# Mutations at the interface of a nanobody and an IS1595 family transposase

Target, an IS1595 family transposase from Alphaproteobacteria (possibly one domain): MSVLSKPYFHDEEAAFAFVEGIIWNGEPSCPHCGVVGRAYALKNVRSKPSKKHPEGVVRHGLKKCGACRGQFTVRKGTIFEESHLEMHKWLQAIYLMCASKKGISALQLQRTLEVQYNTAWFLAHRIREAMRSG

Starting nanobody: QVQLVESGGGLVQPGGSLRLSCVDSRSFFIIATMNWYRQAPGKERELVAALAPDGRTDYADSVKGRFTISRDNAKNTVYLQMRDLKPEDTAVYYCNLDFKALGASGPWGQGTQVTVSS

The site was largely helical and hydrophobic. The binder's CDR1 loop lay against target F18, I22, I94 and Y95, CDR2 met target C98, A99 and K101, and CDR3 reached target I22, F80 and M131. Numbering is sequential along each chain and follows no antibody scheme.

All structures and outcomes were computed, and none was tested experimentally. Each design introduced two binder mutations into the parent, the best design up to that point.

## 1. Positions 30 and 54

The mutations were I to T at position 30 and D to E at position 54. Binder I30 had touched target V3, F9 and Y95, while D54 had touched target A99 and K101 and formed a backbone-to-backbone hydrogen bond with C98.

They made no clear difference to predicted complex formation, and the parent was kept. T30 hydrogen-bonded to target Y8, E54 lost the backbone bond, and binder A104 reached target I23. Gains and losses may have cancelled.

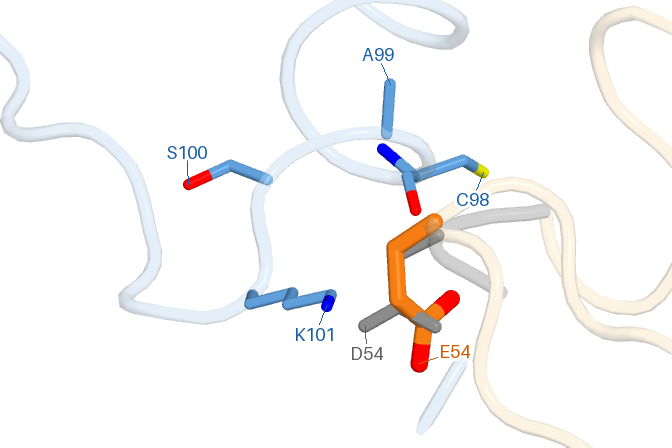
D to E at position 54 beside target C98 to K101, with the old side chain gray, the new one orange and target residues blue. Here and below, any dashes link polar atoms that lie close in one sampled model; the description keeps to bonds found in a majority of the models.

## 2. Positions 28 and 103

This design combined F to G at position 28 with G to L at position 103. F28 had rested on target F18 and I22, whereas G103 had no lasting contact.

The variant was predicted to bind better and became the parent. G28 only grazed the target, but L103 met target A130, and binder S27 engaged target K6 and Y8. The added CDR3 contact or a more flexible CDR1 may have outweighed the lost ring.

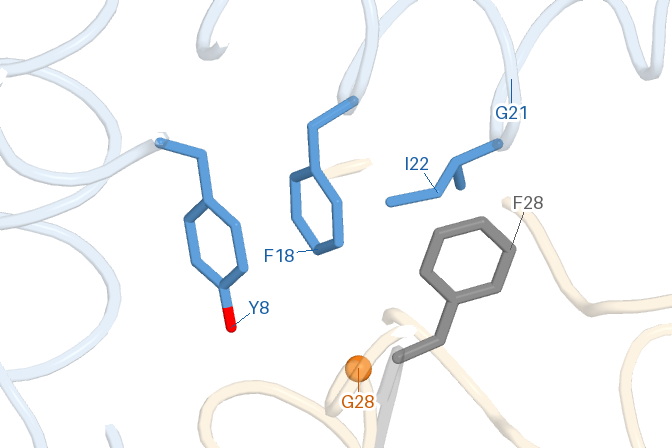
F to G at position 28, with target Y8, F18 and I22.

## 3. Positions 28 and 103

Next came G to Y at position 28 and L to Q at position 103. G28 had brushed target Y8 and F18, and L103 had touched target A130.

The prediction was for stronger binding, and both mutations were carried forward. Y28 lay against target F18 and I22, Q103 preserved its predecessor's contact, and binder Q1 reached target N25. Covering the hydrophobic patch again plausibly helped, although neither mutation was tested alone.

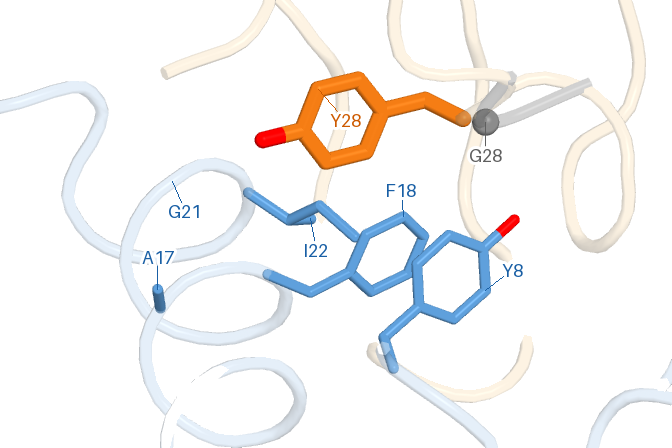
G to Y at position 28, with target Y8, F18 and I22.

## 4. Positions 54 and 103

D to W at position 54 accompanied Q to V at position 103. D54 had bonded to target C98 and touched A99 and K101, while Q103 had met target A130.

With these mutations, the complex was expected to be far less stable, so the parent stood. W54 kept the backbone bond but traded target A99 for packing against C98 and S100, and V103 still touched A130. Binder Q1, V2 and K100 lost contacts, perhaps because the bulky indole disturbed the fit.

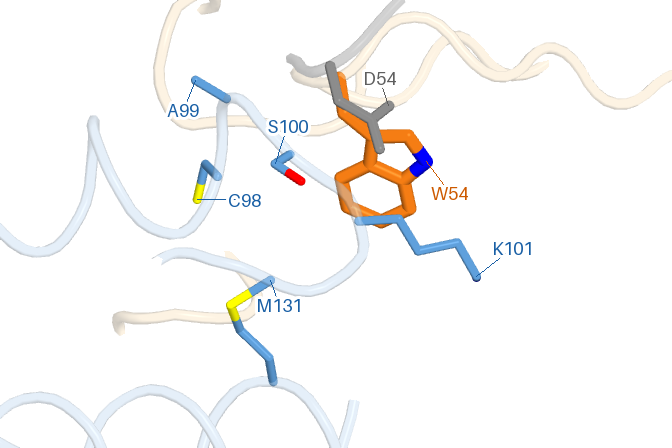
D to W at position 54, with target C98 to K101 and M131.

## 5. Positions 98 and 99

CDR3 received D to I at position 98 and F to W at position 99. Binder D98 had made no consistent contact, and F99 had touched target I22.

The predicted consequence was a gain in complex formation, making this the new parent. I98 likewise had no consistent contact, and W99 stayed on target I22, so the contacts did not explain the gain. A broader ring or removal of a charge may have contributed.

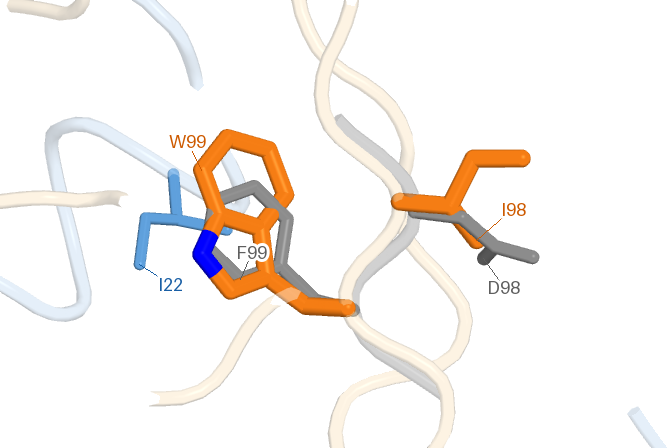
F to W at position 99 and D to I at position 98, with target I22.

## 6. Positions 26 and 27

CDR1 received R to Y at position 26 and S to N at position 27. R26 had grazed target Y8. S27 had packed against and hydrogen-bonded to target K6, with a backbone hydrogen bond to Y8.

This variant was predicted to bind worse and was set aside. Y26 found no steady partner, and N27 kept only the bond to target Y8, which binder I30 now also touched. Serine's small hydroxyl may have suited target K6 better than the amide did.

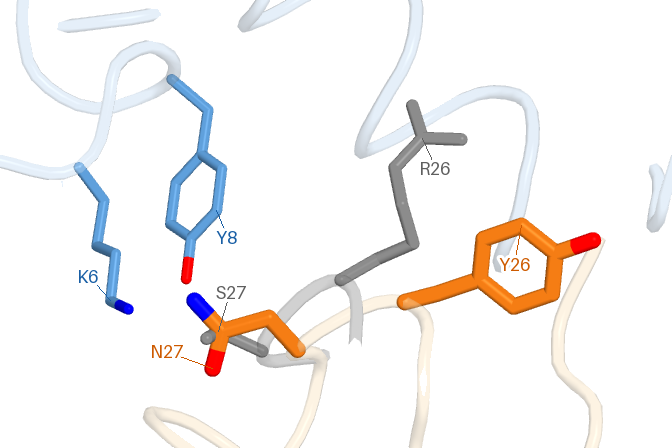
S to N at position 27 and R to Y at position 26, with target K6 and Y8.

## 7. Positions 27 and 28

The mutations were S to T at position 27 and Y to Q at position 28. S27 had engaged target K6 and Y8, and Y28 had covered target F18 and I22.

Predicted binding fell sharply, and the parent was retained. T27 lost both hydrogen bonds, while Q28 sat against target Y8 and F18. Threonine's branching may have disturbed the loop, and polar glutamine probably covered the hydrophobic patch poorly.

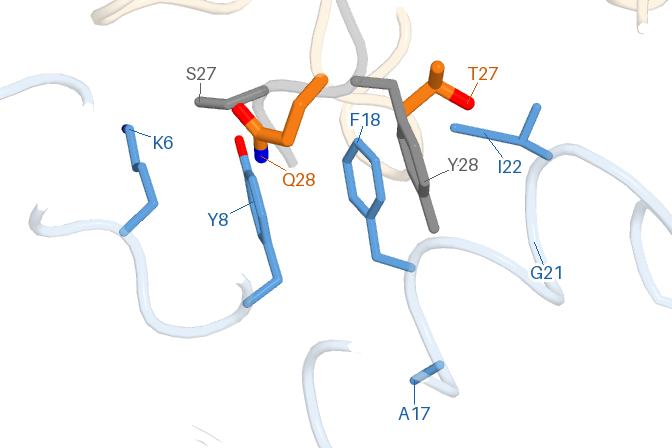
Y to Q at position 28 and S to T at position 27, with target K6, Y8, F18 and I22.

## 8. Positions 100 and 107

K to Y at position 100 was paired with P to H at position 107. The original residues had touched target M131 and N25, respectively.

Given these changes, the modelled complex was much less stable, and neither was kept. Y100 added target G134 and H107 hydrogen-bonded to target N25, but binder S27 lost target K6 and binder V2 lost target I22. The local gains may have compromised the fit elsewhere.

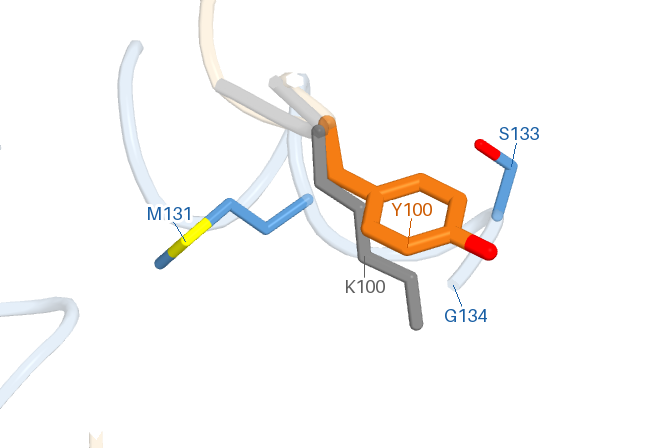
K to Y at position 100, with target M131, S133 and G134.

## 9. Positions 28 and 101

This design carried Y to F at position 28 and A to G at position 101. Y28 had contacted target F18 and I22, and binder A101 had contacted target I94 and M131.

The computed result was a large loss in complex formation, leaving the parent in place. F28 exchanged target I22 for Y8, and G101 merely brushed target I79. Binder S27 and I30 also lost contacts. Removing the tyrosine hydroxyl, the alanine methyl or both could have been responsible.

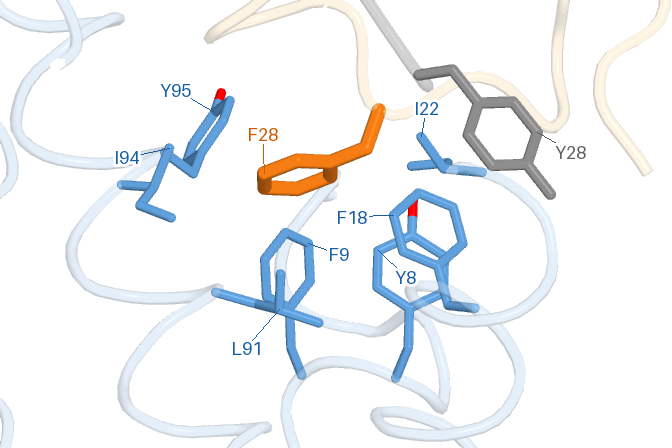
Y to F at position 28 near target Y8, F18 and I22, with the old binder laid onto the new pose.

## 10. Positions 27 and 28

S to R at position 27 and Y to I at position 28 replaced the serine bonded to target K6 and Y8 and the ring on target F18 and I22.

The variant was expected to bind far worse and was dropped. R27 had no persistent contact, I28 touched target Y8 and F18, and binder Q1 and V2 lost contacts. Arginine may have been repelled by the similarly charged target K6.

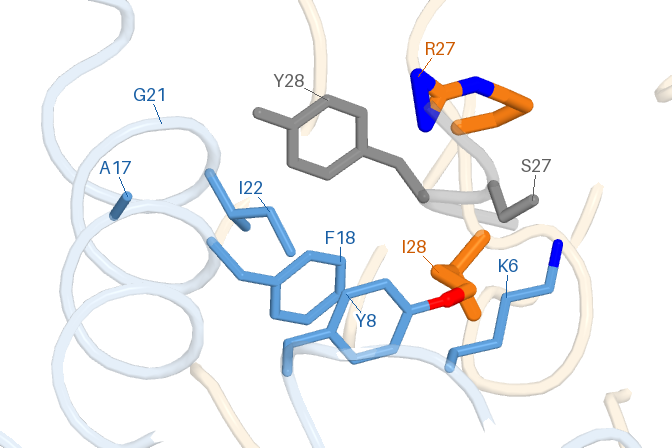
Y to I at position 28 and S to R at position 27, with target K6, Y8, F18 and I22.

## 11. Positions 27 and 28

S to W at position 27 and Y to W at position 28 altered the same pair, which had spanned target K6, Y8, F18 and I22.

The prediction was for much weaker binding, so the parent remained. W27 touched target K6 but lost both hydrogen bonds. W28 kept the tyrosine's partners and added target G21, while binder V2 and I30 lost contacts. Two adjacent indoles may have crowded the site.

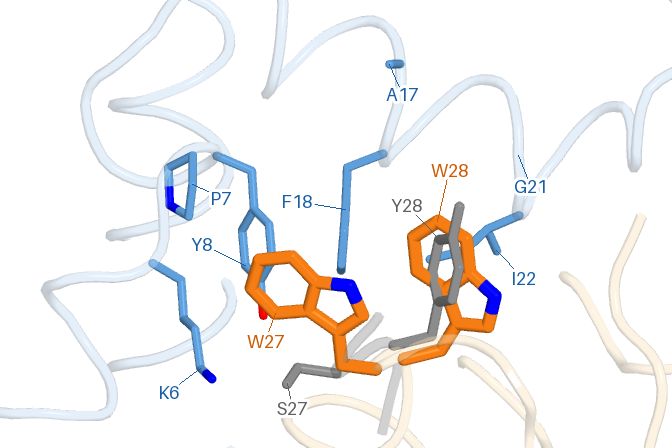
Y to W at position 28 and S to W at position 27, with target K6, F18, G21 and I22.

## 12. Positions 30 and 54

I to N at position 30 accompanied D to S at position 54. I30 had rested on target V3, F9 and Y95, and D54 had engaged target C98, A99 and K101.

With this pair, the complex was predicted to be less stable, and the parent was kept. N30 only skimmed target V3 and Y95, while S54 retained the backbone bond but lost target A99. Reduced packing was a likely cause, along with the loss of binder S27's hydrogen bond to target K6.

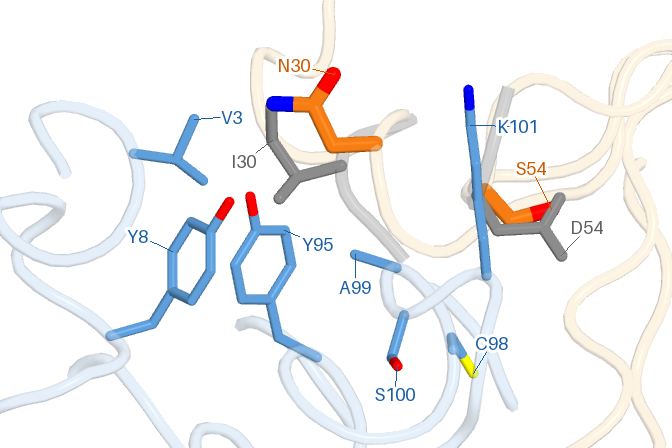
D to S at position 54 and I to N at position 30, with target V3, Y95, C98 and A99.

## 13. Positions 100 and 107

The mutations were K to R at position 100 and P to I at position 107. K100 had lain against target M131, and P107 against target N25.

The predicted effect on complex formation was a large loss, and neither mutation was adopted. R100 added target G134, I107 scarcely reached target N25, and binder V2 lost target I22, although binder Q103 and A104 gained contacts. These mixed changes did not explain so large a drop.

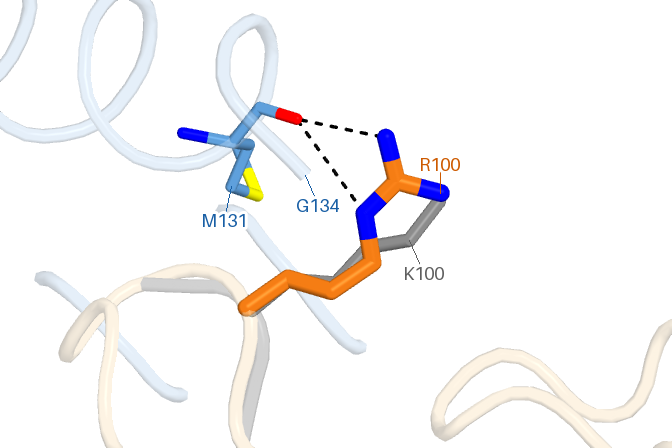
K to R at position 100, with target M131 and G134.

## 14. Positions 54 and 101

D to N at position 54 was combined with A to T at position 101. D54 had engaged target C98, A99 and K101, and binder A101 had touched target I94 and M131.

The variant was predicted to bind about equally well, and the parent stayed. N54 reproduced the aspartate's contacts, suggesting that the charge was dispensable. T101 kept target I94 and exchanged M131 for A130.

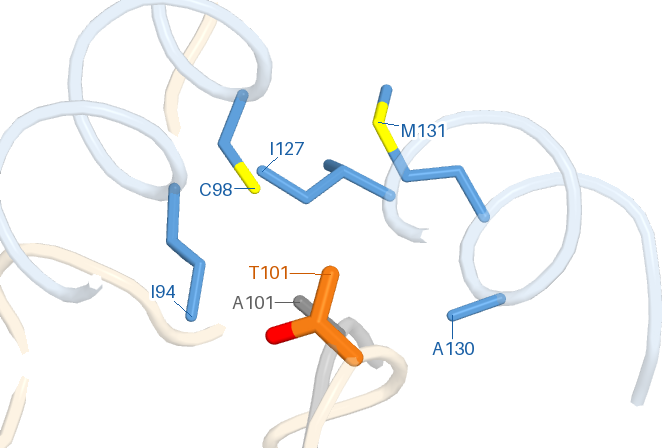
A to T at position 101, with target I94, A130 and M131.

## 15. Positions 28 and 101

Y to H at position 28 came with A to G at position 101. The tyrosine had covered target F18 and I22, and the alanine had met target I94 and M131.

Computed binding dropped steeply, and the parent was retained. H28 kept the tyrosine's partners, but G101 only grazed target I79 and A130, the binder shifted, and its S27 and I30 lost contacts. The resemblance to design 9 suggested that glycine loosened CDR3, although that mutation was never isolated.

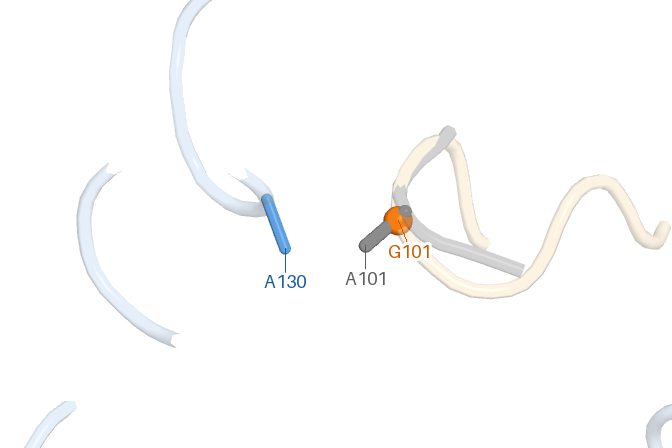
A to G at position 101 near target A130, with the old binder laid onto the new pose.

## The best design and what the predictions favored

Design 5 was the best overall: QVQLVESGGGLVQPGGSLRLSCVDSRSYFIIATMNWYRQAPGKERELVAALAPDGRTDYADSVKGRFTISRDNAKNTVYLQMRDLKPEDTAVYYCNLIWKALQASGPWGQGTQVTVSS

It differed from the start by F to Y at position 28, D to I at position 98, F to W at position 99 and G to Q at position 103. Its predicted binding was far better, and its interface was modelled with confidence.

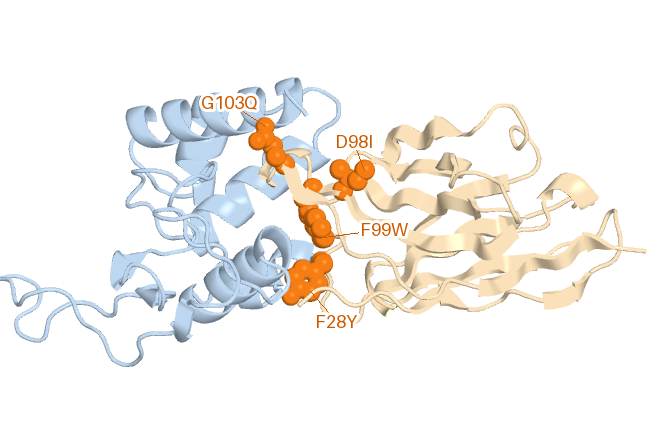
The final complex, with the target pale blue, the binder pale orange and side chains that differ from the start as orange spheres.

The predictions favored hydrophobic coverage of the target helices by binder Y28, I30 and I31 in CDR1 and W99, A101 and L102 in CDR3. Around these, they favored serine at position 27, hydrogen-bonded to target K6 and Y8, and a modestly sized residue such as aspartate or asparagine at position 54, with its backbone bonded to target C98. Position 101 accepted alanine or threonine, and binder K100 and P107 were best left unchanged.

Because mutations came in pairs, individual preferences remained inferences. With that caution, the predictions argued against replacing S27 or Y28, and against asparagine at position 30, tryptophan at 54 or glycine at 101. They also disfavored larger side chains that added a local contact at the cost of contacts elsewhere.